The binder, built around two helices, covers a surface of a bacterial alkyl hydroperoxide reductase made mostly of loops, with a short helical stretch and the target's N-terminus alongside. The structures described here are computed, and every change in binding is a prediction, not a measurement.

Target sequence: MVALNTPVCDFGWKAVDFDLIGVDGKRYTLADVRGENGLLVMFICNHCPYVKAVLDRIIRDARELQAYGIGSVAIMSNDPADYPEDSFENMQRIAREKNFPFPYLWDETQEVAKSYGAVCTPDFFGFNKDLELQYRGRLDASGRQPAPPDARRELFEAMVQIAQTGQGPRDQTPSIGCSIKWREPQ

Starting binder: SAEAAIRAKRRKMEDRVAFGREAYGEFIAAARRAGDRDAEREFERFLREWVRPAREHYEAWLREFRRRQ

Computed backbone of the complex, before any changes:
Amino acid sequence: MVALNTPVCDFGWKAVDFDLIGVDGKRYTLADVRGENGLLVMFICNHCPYVKAVLDRIIRDARELQAYGIGSVAIMSNDPADYPEDSFENMQRIAREKNFPFPYLWDETQEVAKSYGAVCTPDFFGFNKDLELQYRGRLDASGRQPAPPDARRELFEAMVQIAQTGQGPRDQTPSIGCSIKWREPQ
Amino acid sequence: SAEAAIRAKRRKMEDRVAFGREAYGEFIAAARRAGDRDAEREFERFLREWVRPAREHYEAWLREFRRRQ
Repeated sequence: MVALNTPVCDFGWKAVDFDLIGVDGKRYTLADVRGENGLLVMFICNHCPYVKAVLDRIIRDARELQAYGIGSVAIMSNDPADYPEDSFENMQRIAREKNFPFPYLWDETQEVAKSYGAVCTPDFFGFNKDLELQYRGRLDASGRQPAPPDARRELFEAMVQIAQTGQGPRDQTPSIGCSIKWREPQ
Repeated sequence: SAEAAIRAKRRKMEDRVAFGREAYGEFIAAARRAGDRDAEREFERFLREWVRPAREHYEAWLREFRRRQ
């Protein structure tokens, strides 16, 4: 396990569709999760320190973004073999305990993470209403250290801009997170 | 060999523990510098909840691995 930084935003890249089971037992596609004005796709997991440090802020931002017509979806792609906290049962428990305002989907085959080029958790993908990538930056100044509660809300501001203009800010700072736990070849 | 598999799994568990100590150690230090005692205590709890299950998971794996030998 290592900490990784996300790559530079590939502006205009089209979201790849998926069909994944959520913690509620329903299946979700892009059509099910996209908002009128855009979509936030985030790769997270249950155990990662970088996710845990900011999870309440992720939930706050996603909830507030609903008012701007931004849908949100969280995807868990880790192999749980050595990290049982990343089991589907624990995904269900955490989503319930934290009252997730978005679907939490299980990428069991890891093909969705591969198709997005996700590298770590958290890894945020902000799309406009045409599902074109406009943000691949961090939540806020949190990283190896938590940012203050009143830190600039970089992801939130970017997604609001995307909802209103269709375009994200050009200056984006990479997210940092735990490397995704890939299944070993058999 | 079975002994080699056990050593490899134990090393993975030890590396996981070390990673959590480093990551949460940074969070704890930052919270302490900021005078944020609630955050400090929360990160200390997260570290305990990281270390204990990591060791328990290895021990459970070891018991099952040996049973299958």

Each variant is built on the working design, the best so far, and compared with it. Substitutions always belong to the binder.

## Variant 1: Ala23→Leu and Trp50→Tyr

Together, Ala23→Leu and Trp50→Tyr rank worse. In the starting design, Ala23 on the first helix touches target Pro49, while Trp50 on the second rests against target Met1, His47 and Pro49. The variant cannot be placed reliably, and the effects of its substitutions cannot be separated.

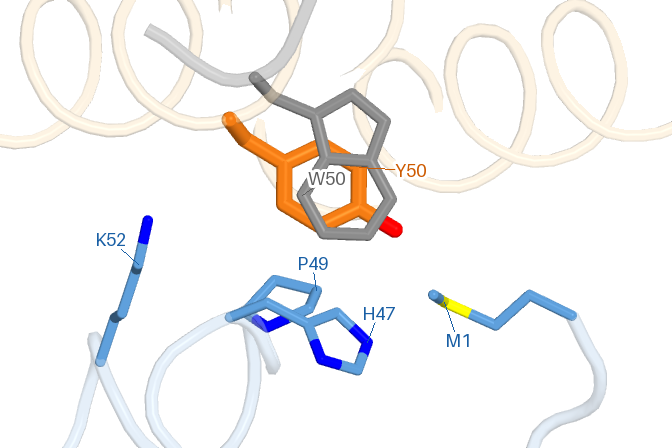
Trp50→Tyr near target Met1, His47 and Pro49, with the old side chain gray, the new one orange and target residues blue. These views use one predicted model apiece and draw its polar contacts as dashes; the discussion ignores those that don't recur across predictions.

## Variant 2: Phe19→Leu

The predicted effect of Phe19→Leu is negative. On the first helix, Phe19 contacts target Met1, Val2, Pro49, Tyr50 and Cys178. Leucine gives no dependable binding geometry, perhaps because it cannot span this largely nonpolar patch as a ring does.

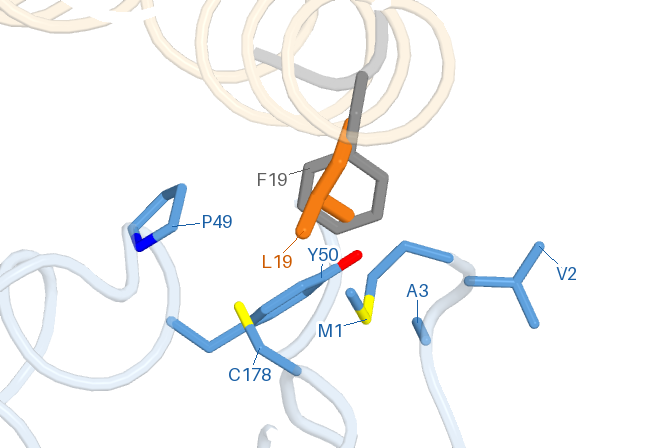
Phe19→Leu beside target Met1, Val2, Pro49, Tyr50 and Cys178.

## Variant 3: Tyr24→Pro

Tyr24→Pro is predicted to be deleterious. Tyr24 lies against target Pro49, whereas the variant's position is uncertain. Proline removes the aromatic ring and lacks a backbone NH, so it may also distort the first helix.

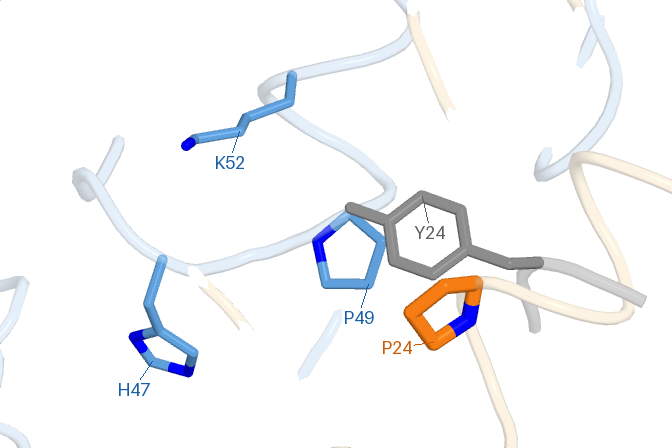
Tyr24→Pro near target His47, Pro49 and Lys52.

## Variant 4: Pro53→Ile

Pro53→Ile comes out far ahead in the prediction. The proline, in the second helix, has no persistent target contact; isoleucine reaches target Pro84 and Glu85, although binder Ala30 loses touch with target Pro146. Added packing and a more regular helix could both contribute. This becomes the working design.

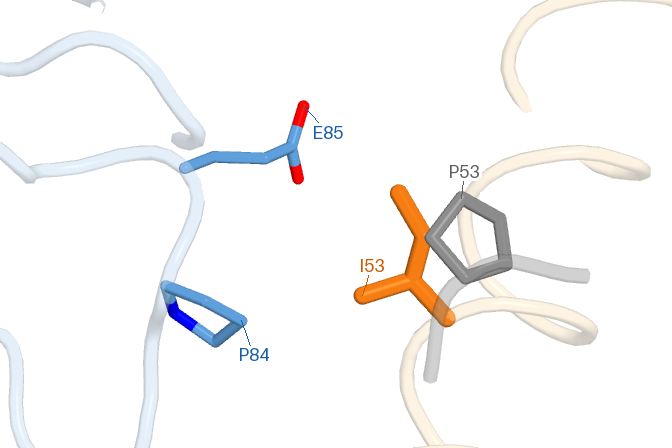
Pro53→Ile beside target Pro84 and Glu85.

## Variant 5: His57→Gln

With His57→Gln, the design is predicted to bind much worse. On the second helix, His57 hydrogen-bonds to the backbone of target Ala81 and to target Asp82, which it also leans against. Glutamine can form hydrogen bonds too, yet yields no trustworthy complex, suggesting that the ring's shape matters.

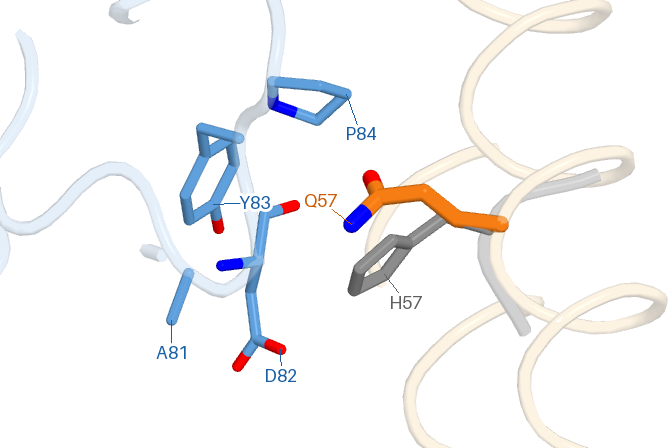
His57→Gln at the target loop from Ala81 to Pro84.

## Variant 6: Phe27→Arg and Phe43→Trp

Phe27→Arg with Phe43→Trp ranks far worse. Phe27, on the first helix, nestles between target Pro49, Tyr50 and Ala53 and the target loop from Arg144 to Pro146. Phe43, on the second, meets target Ala53 and Pro146. The variant finds no convincing placement; burying a charge or crowding a larger ring could each be responsible.

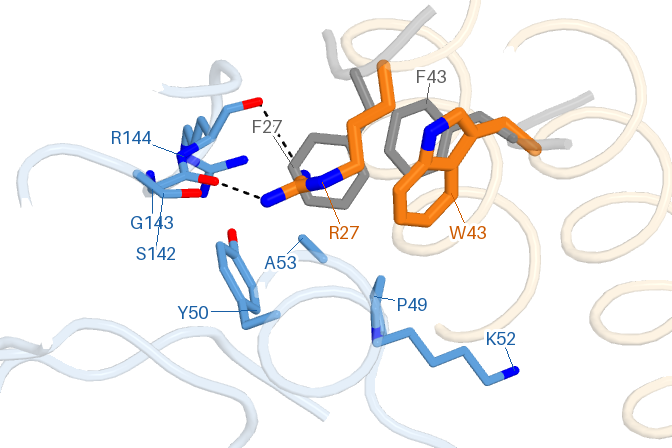
Phe27→Arg and Phe43→Trp near target Pro49, Tyr50, Ala53 and Arg144.

## Variant 7: Phe19→Val and His57→Trp

Combining Phe19→Val and His57→Trp has a negative predicted effect. Of the phenylalanine's partners, valine keeps only target Met1. Tryptophan lies against target Asp82 and Pro84 without histidine's hydrogen bonds, and binder Glu42 comes near the like-charged target Asp56. Any of these changes might carry the cost.

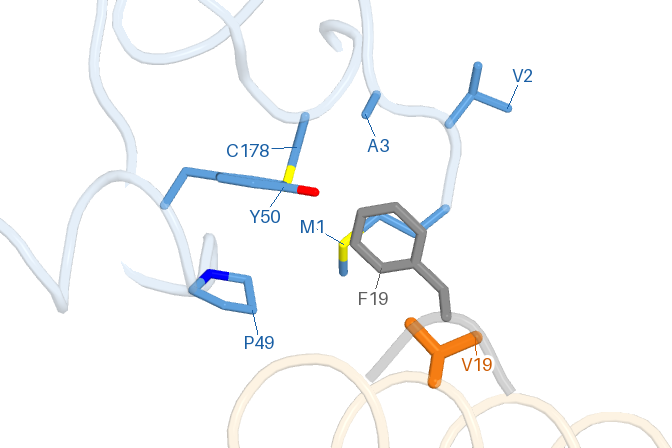
Phe19→Val beside target Met1, Val2, Pro49, Tyr50 and Cys178.

## Variant 8: Ala23→Val

Ala23→Val is predicted to be strongly beneficial. Valine retains the contact with target Pro49 and adds target Tyr50, while binder Phe19 lets go of both. A compact, branched side chain seems to fill this space better than alanine; leucine, tried only alongside another substitution, may be too long. Val23 joins the working design.

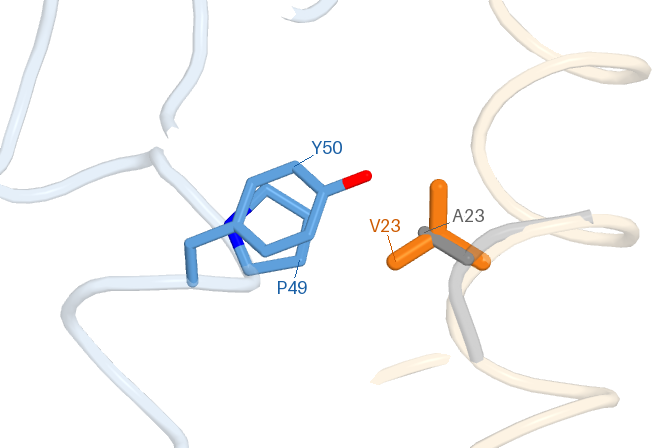
Ala23→Val beside target Pro49 and Tyr50.

## Variant 9: Phe43→Tyr and Phe46→Trp

The pair Phe43→Tyr and Phe46→Trp ranks better. Tyr43 keeps target Pro146 but gives up target Ala53. One helical turn away, Trp46 picks up that alanine while retaining the contact with target Lys52. The larger ring plausibly covers the target helix more fully, but neither substitution is tested alone. Both are carried forward.

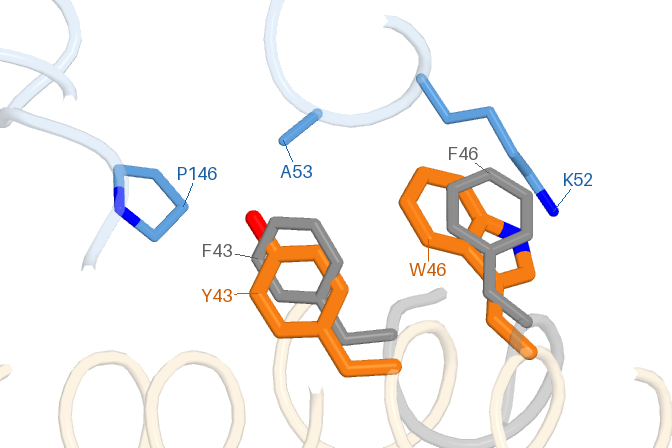
Phe43→Tyr and Phe46→Trp near target Lys52, Ala53 and Pro146.

## Variant 10: Trp50→Tyr

On its own, Trp50→Tyr is predicted to be neutral. Tyrosine only grazes target Met1 and His47 and misses target Pro49. Binder His57 gains contact with target Pro84 and loses its hydrogen bond to target Asp82, so that bond appears dispensable here. The contacts do not explain why thinner packing is tolerated. Trp50 stays.

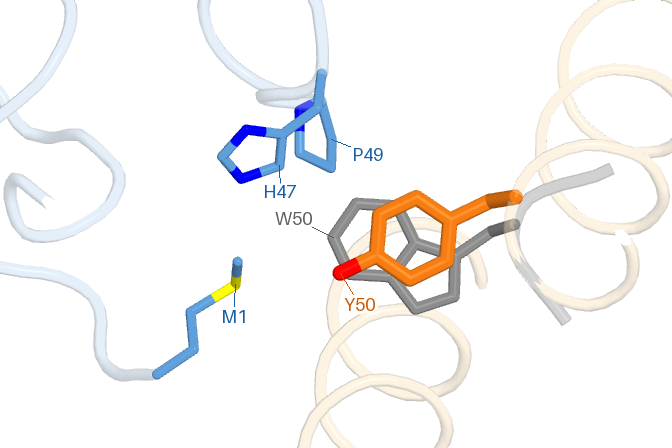
Trp50→Tyr beside target Met1, His47 and Pro49.

## Variant 11: Phe27→Val

Phe27→Val falls far behind in the prediction, and no reliable arrangement of the complex emerges. Valine is nonpolar but probably too short to bridge the target's helix and its Arg144 to Pro146 loop, as phenylalanine does.

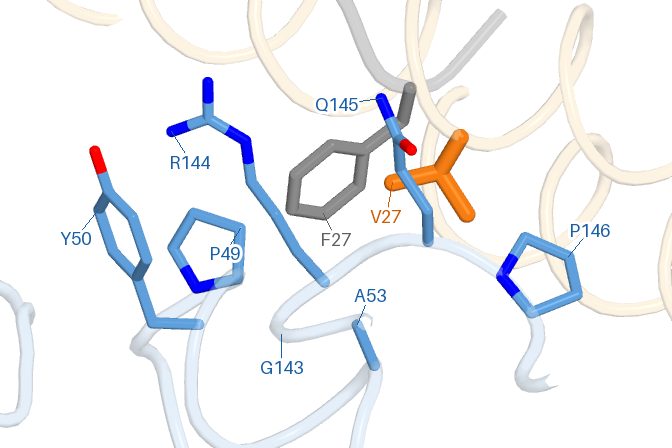
Phe27→Val among target Pro49, Tyr50, Ala53, Arg144, Gln145 and Pro146.

## Variant 12: Phe19→Leu and Glu26→Ala

A design bearing Phe19→Leu and Glu26→Ala is predicted to bind much worse. Leucine holds target Met1 but loses target Val2 and Cys178. On the same helix, Glu26 hydrogen-bonds to target Gln145, whereas alanine merely brushes target Arg144. Contacts also shift elsewhere, with binder Trp50 trading target Pro49 for Tyr83. Leucine's earlier result makes it a likely contributor, but alanine's share is unknown.

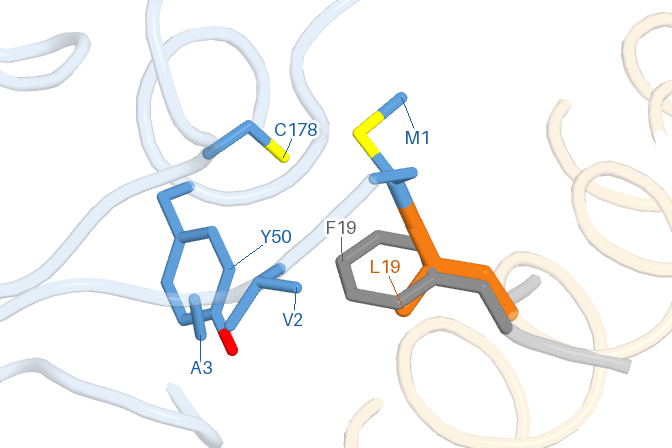
Phe19→Leu beside target Met1, Val2 and Cys178.

## Variant 13: Glu26→Trp

Glu26→Trp ranks worse. The hydrogen bond to target Gln145 gives way to packing against target Arg144. A bulky, mostly nonpolar ring may be a poor match for these polar side chains.

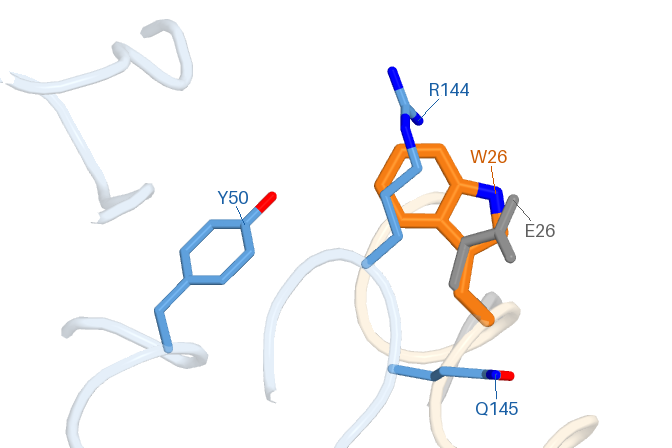
Glu26→Trp near target Tyr50, Arg144 and Gln145.

## Variant 14: Arg33→Asn and Tyr43→Val

For Arg33→Asn with Tyr43→Val, the predicted effect is negative. Arg33, on the first helix, hydrogen-bonds to target Gln145, and Tyr43 covers target Pro146; neither shorter replacement keeps a lasting contact. Binder Glu26 and Ala30 also release target Gln145, although binder Phe19 regains target Pro49. The pair seems to loosen the hold on this loop.

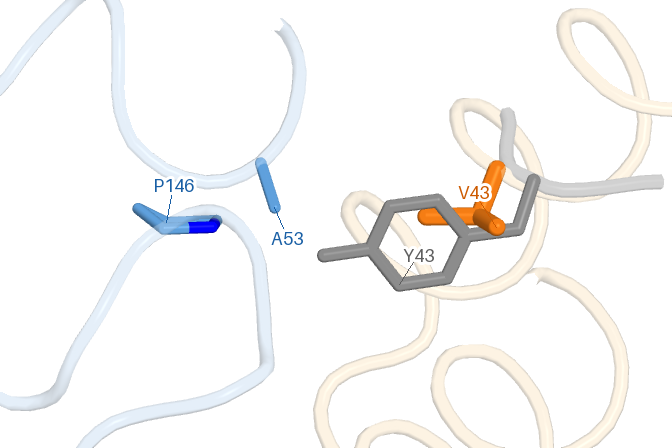
Tyr43→Val near target Ala53 and Pro146.

## Variant 15: Phe19→Met and Phe27→Lys

Phe19→Met plus Phe27→Lys is predicted to be strongly deleterious. The rings facing the target's N-terminus and its Pro49 region both become flexible chains, one charged, and the binding geometry is unresolved. This fits earlier results at both positions without isolating either.

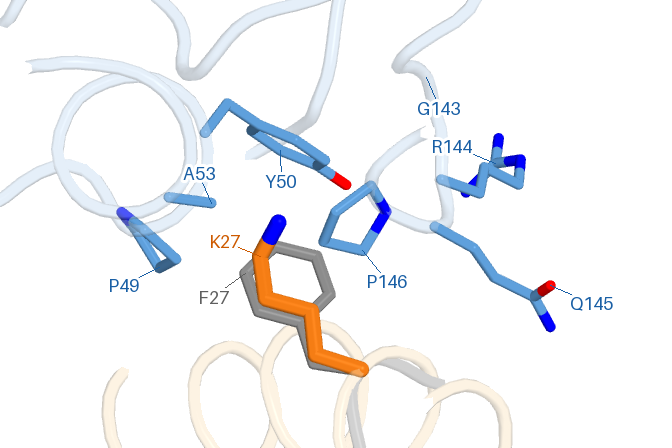
Phe27→Lys, overlaid on the earlier design's pose, near target Pro49, Tyr50, Ala53 and Gln145.

## Variant 16: Glu26→Gln

Glu26→Gln ranks about the same. The hydrogen bond to target Gln145 disappears, leaving glancing contact with target Arg144 and Gln145. Neither the bond nor the charge seems essential, so tryptophan's earlier penalty more likely reflects its bulk or nonpolar character. Glu26 is retained.

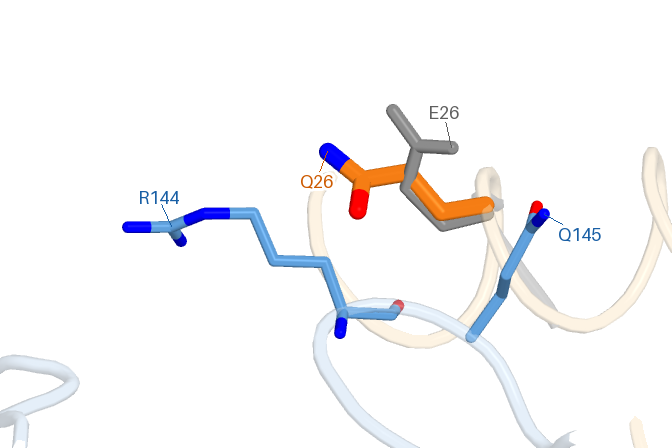
Glu26→Gln beside target Arg144 and Gln145.

## What the target asks of a binder

The best design carries Ala23→Val, Phe43→Tyr, Phe46→Trp and Pro53→Ile. It ranks far better than the start, with a confidently modelled interface.

Final binder: SAEAAIRAKRRKMEDRVAFGREVYGEFIAAARRAGDRDAEREYERWLREWVRIAREHYEAWLREFRRRQ

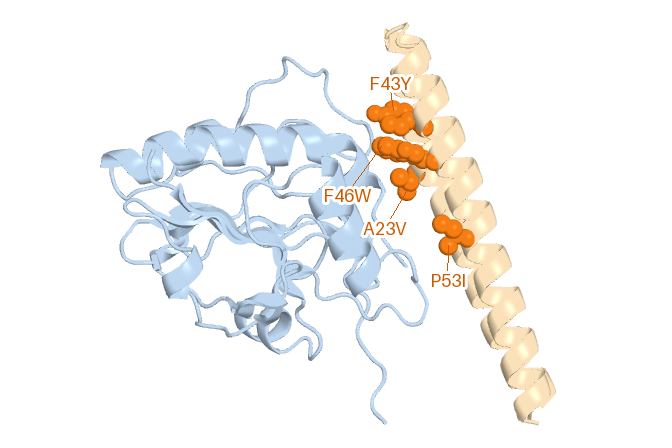
The final complex, with the target pale blue, the binder pale orange and substituted side chains as orange spheres.

The predictions favor a nonpolar center. Binder Phe27 bridges the target's helix and its Arg144 to Pro146 loop, Phe19 covers the target's N-terminus, and Val23 and Tyr24 fit against target Pro49. On the second helix, they favor Tyr43 and Trp46 as a pair and isoleucine at binder position 53, while position 50 accepts tryptophan or tyrosine.

Polar groups flank this center. Binder His57 is preferred beside target Ala81 and Asp82, and position 26 accepts glutamate or glutamine. Binder Arg33 hydrogen-bonds to target Gln145, and binder Lys9 and Arg16 engage target Asp82, though none of these is tested alone.

The predictions argue against smaller or charged side chains at binder position 27, losing the ring at 19, replacing His57, tryptophan at 26, shortening 33 and 43 together, and proline within the helices at 24 or 53.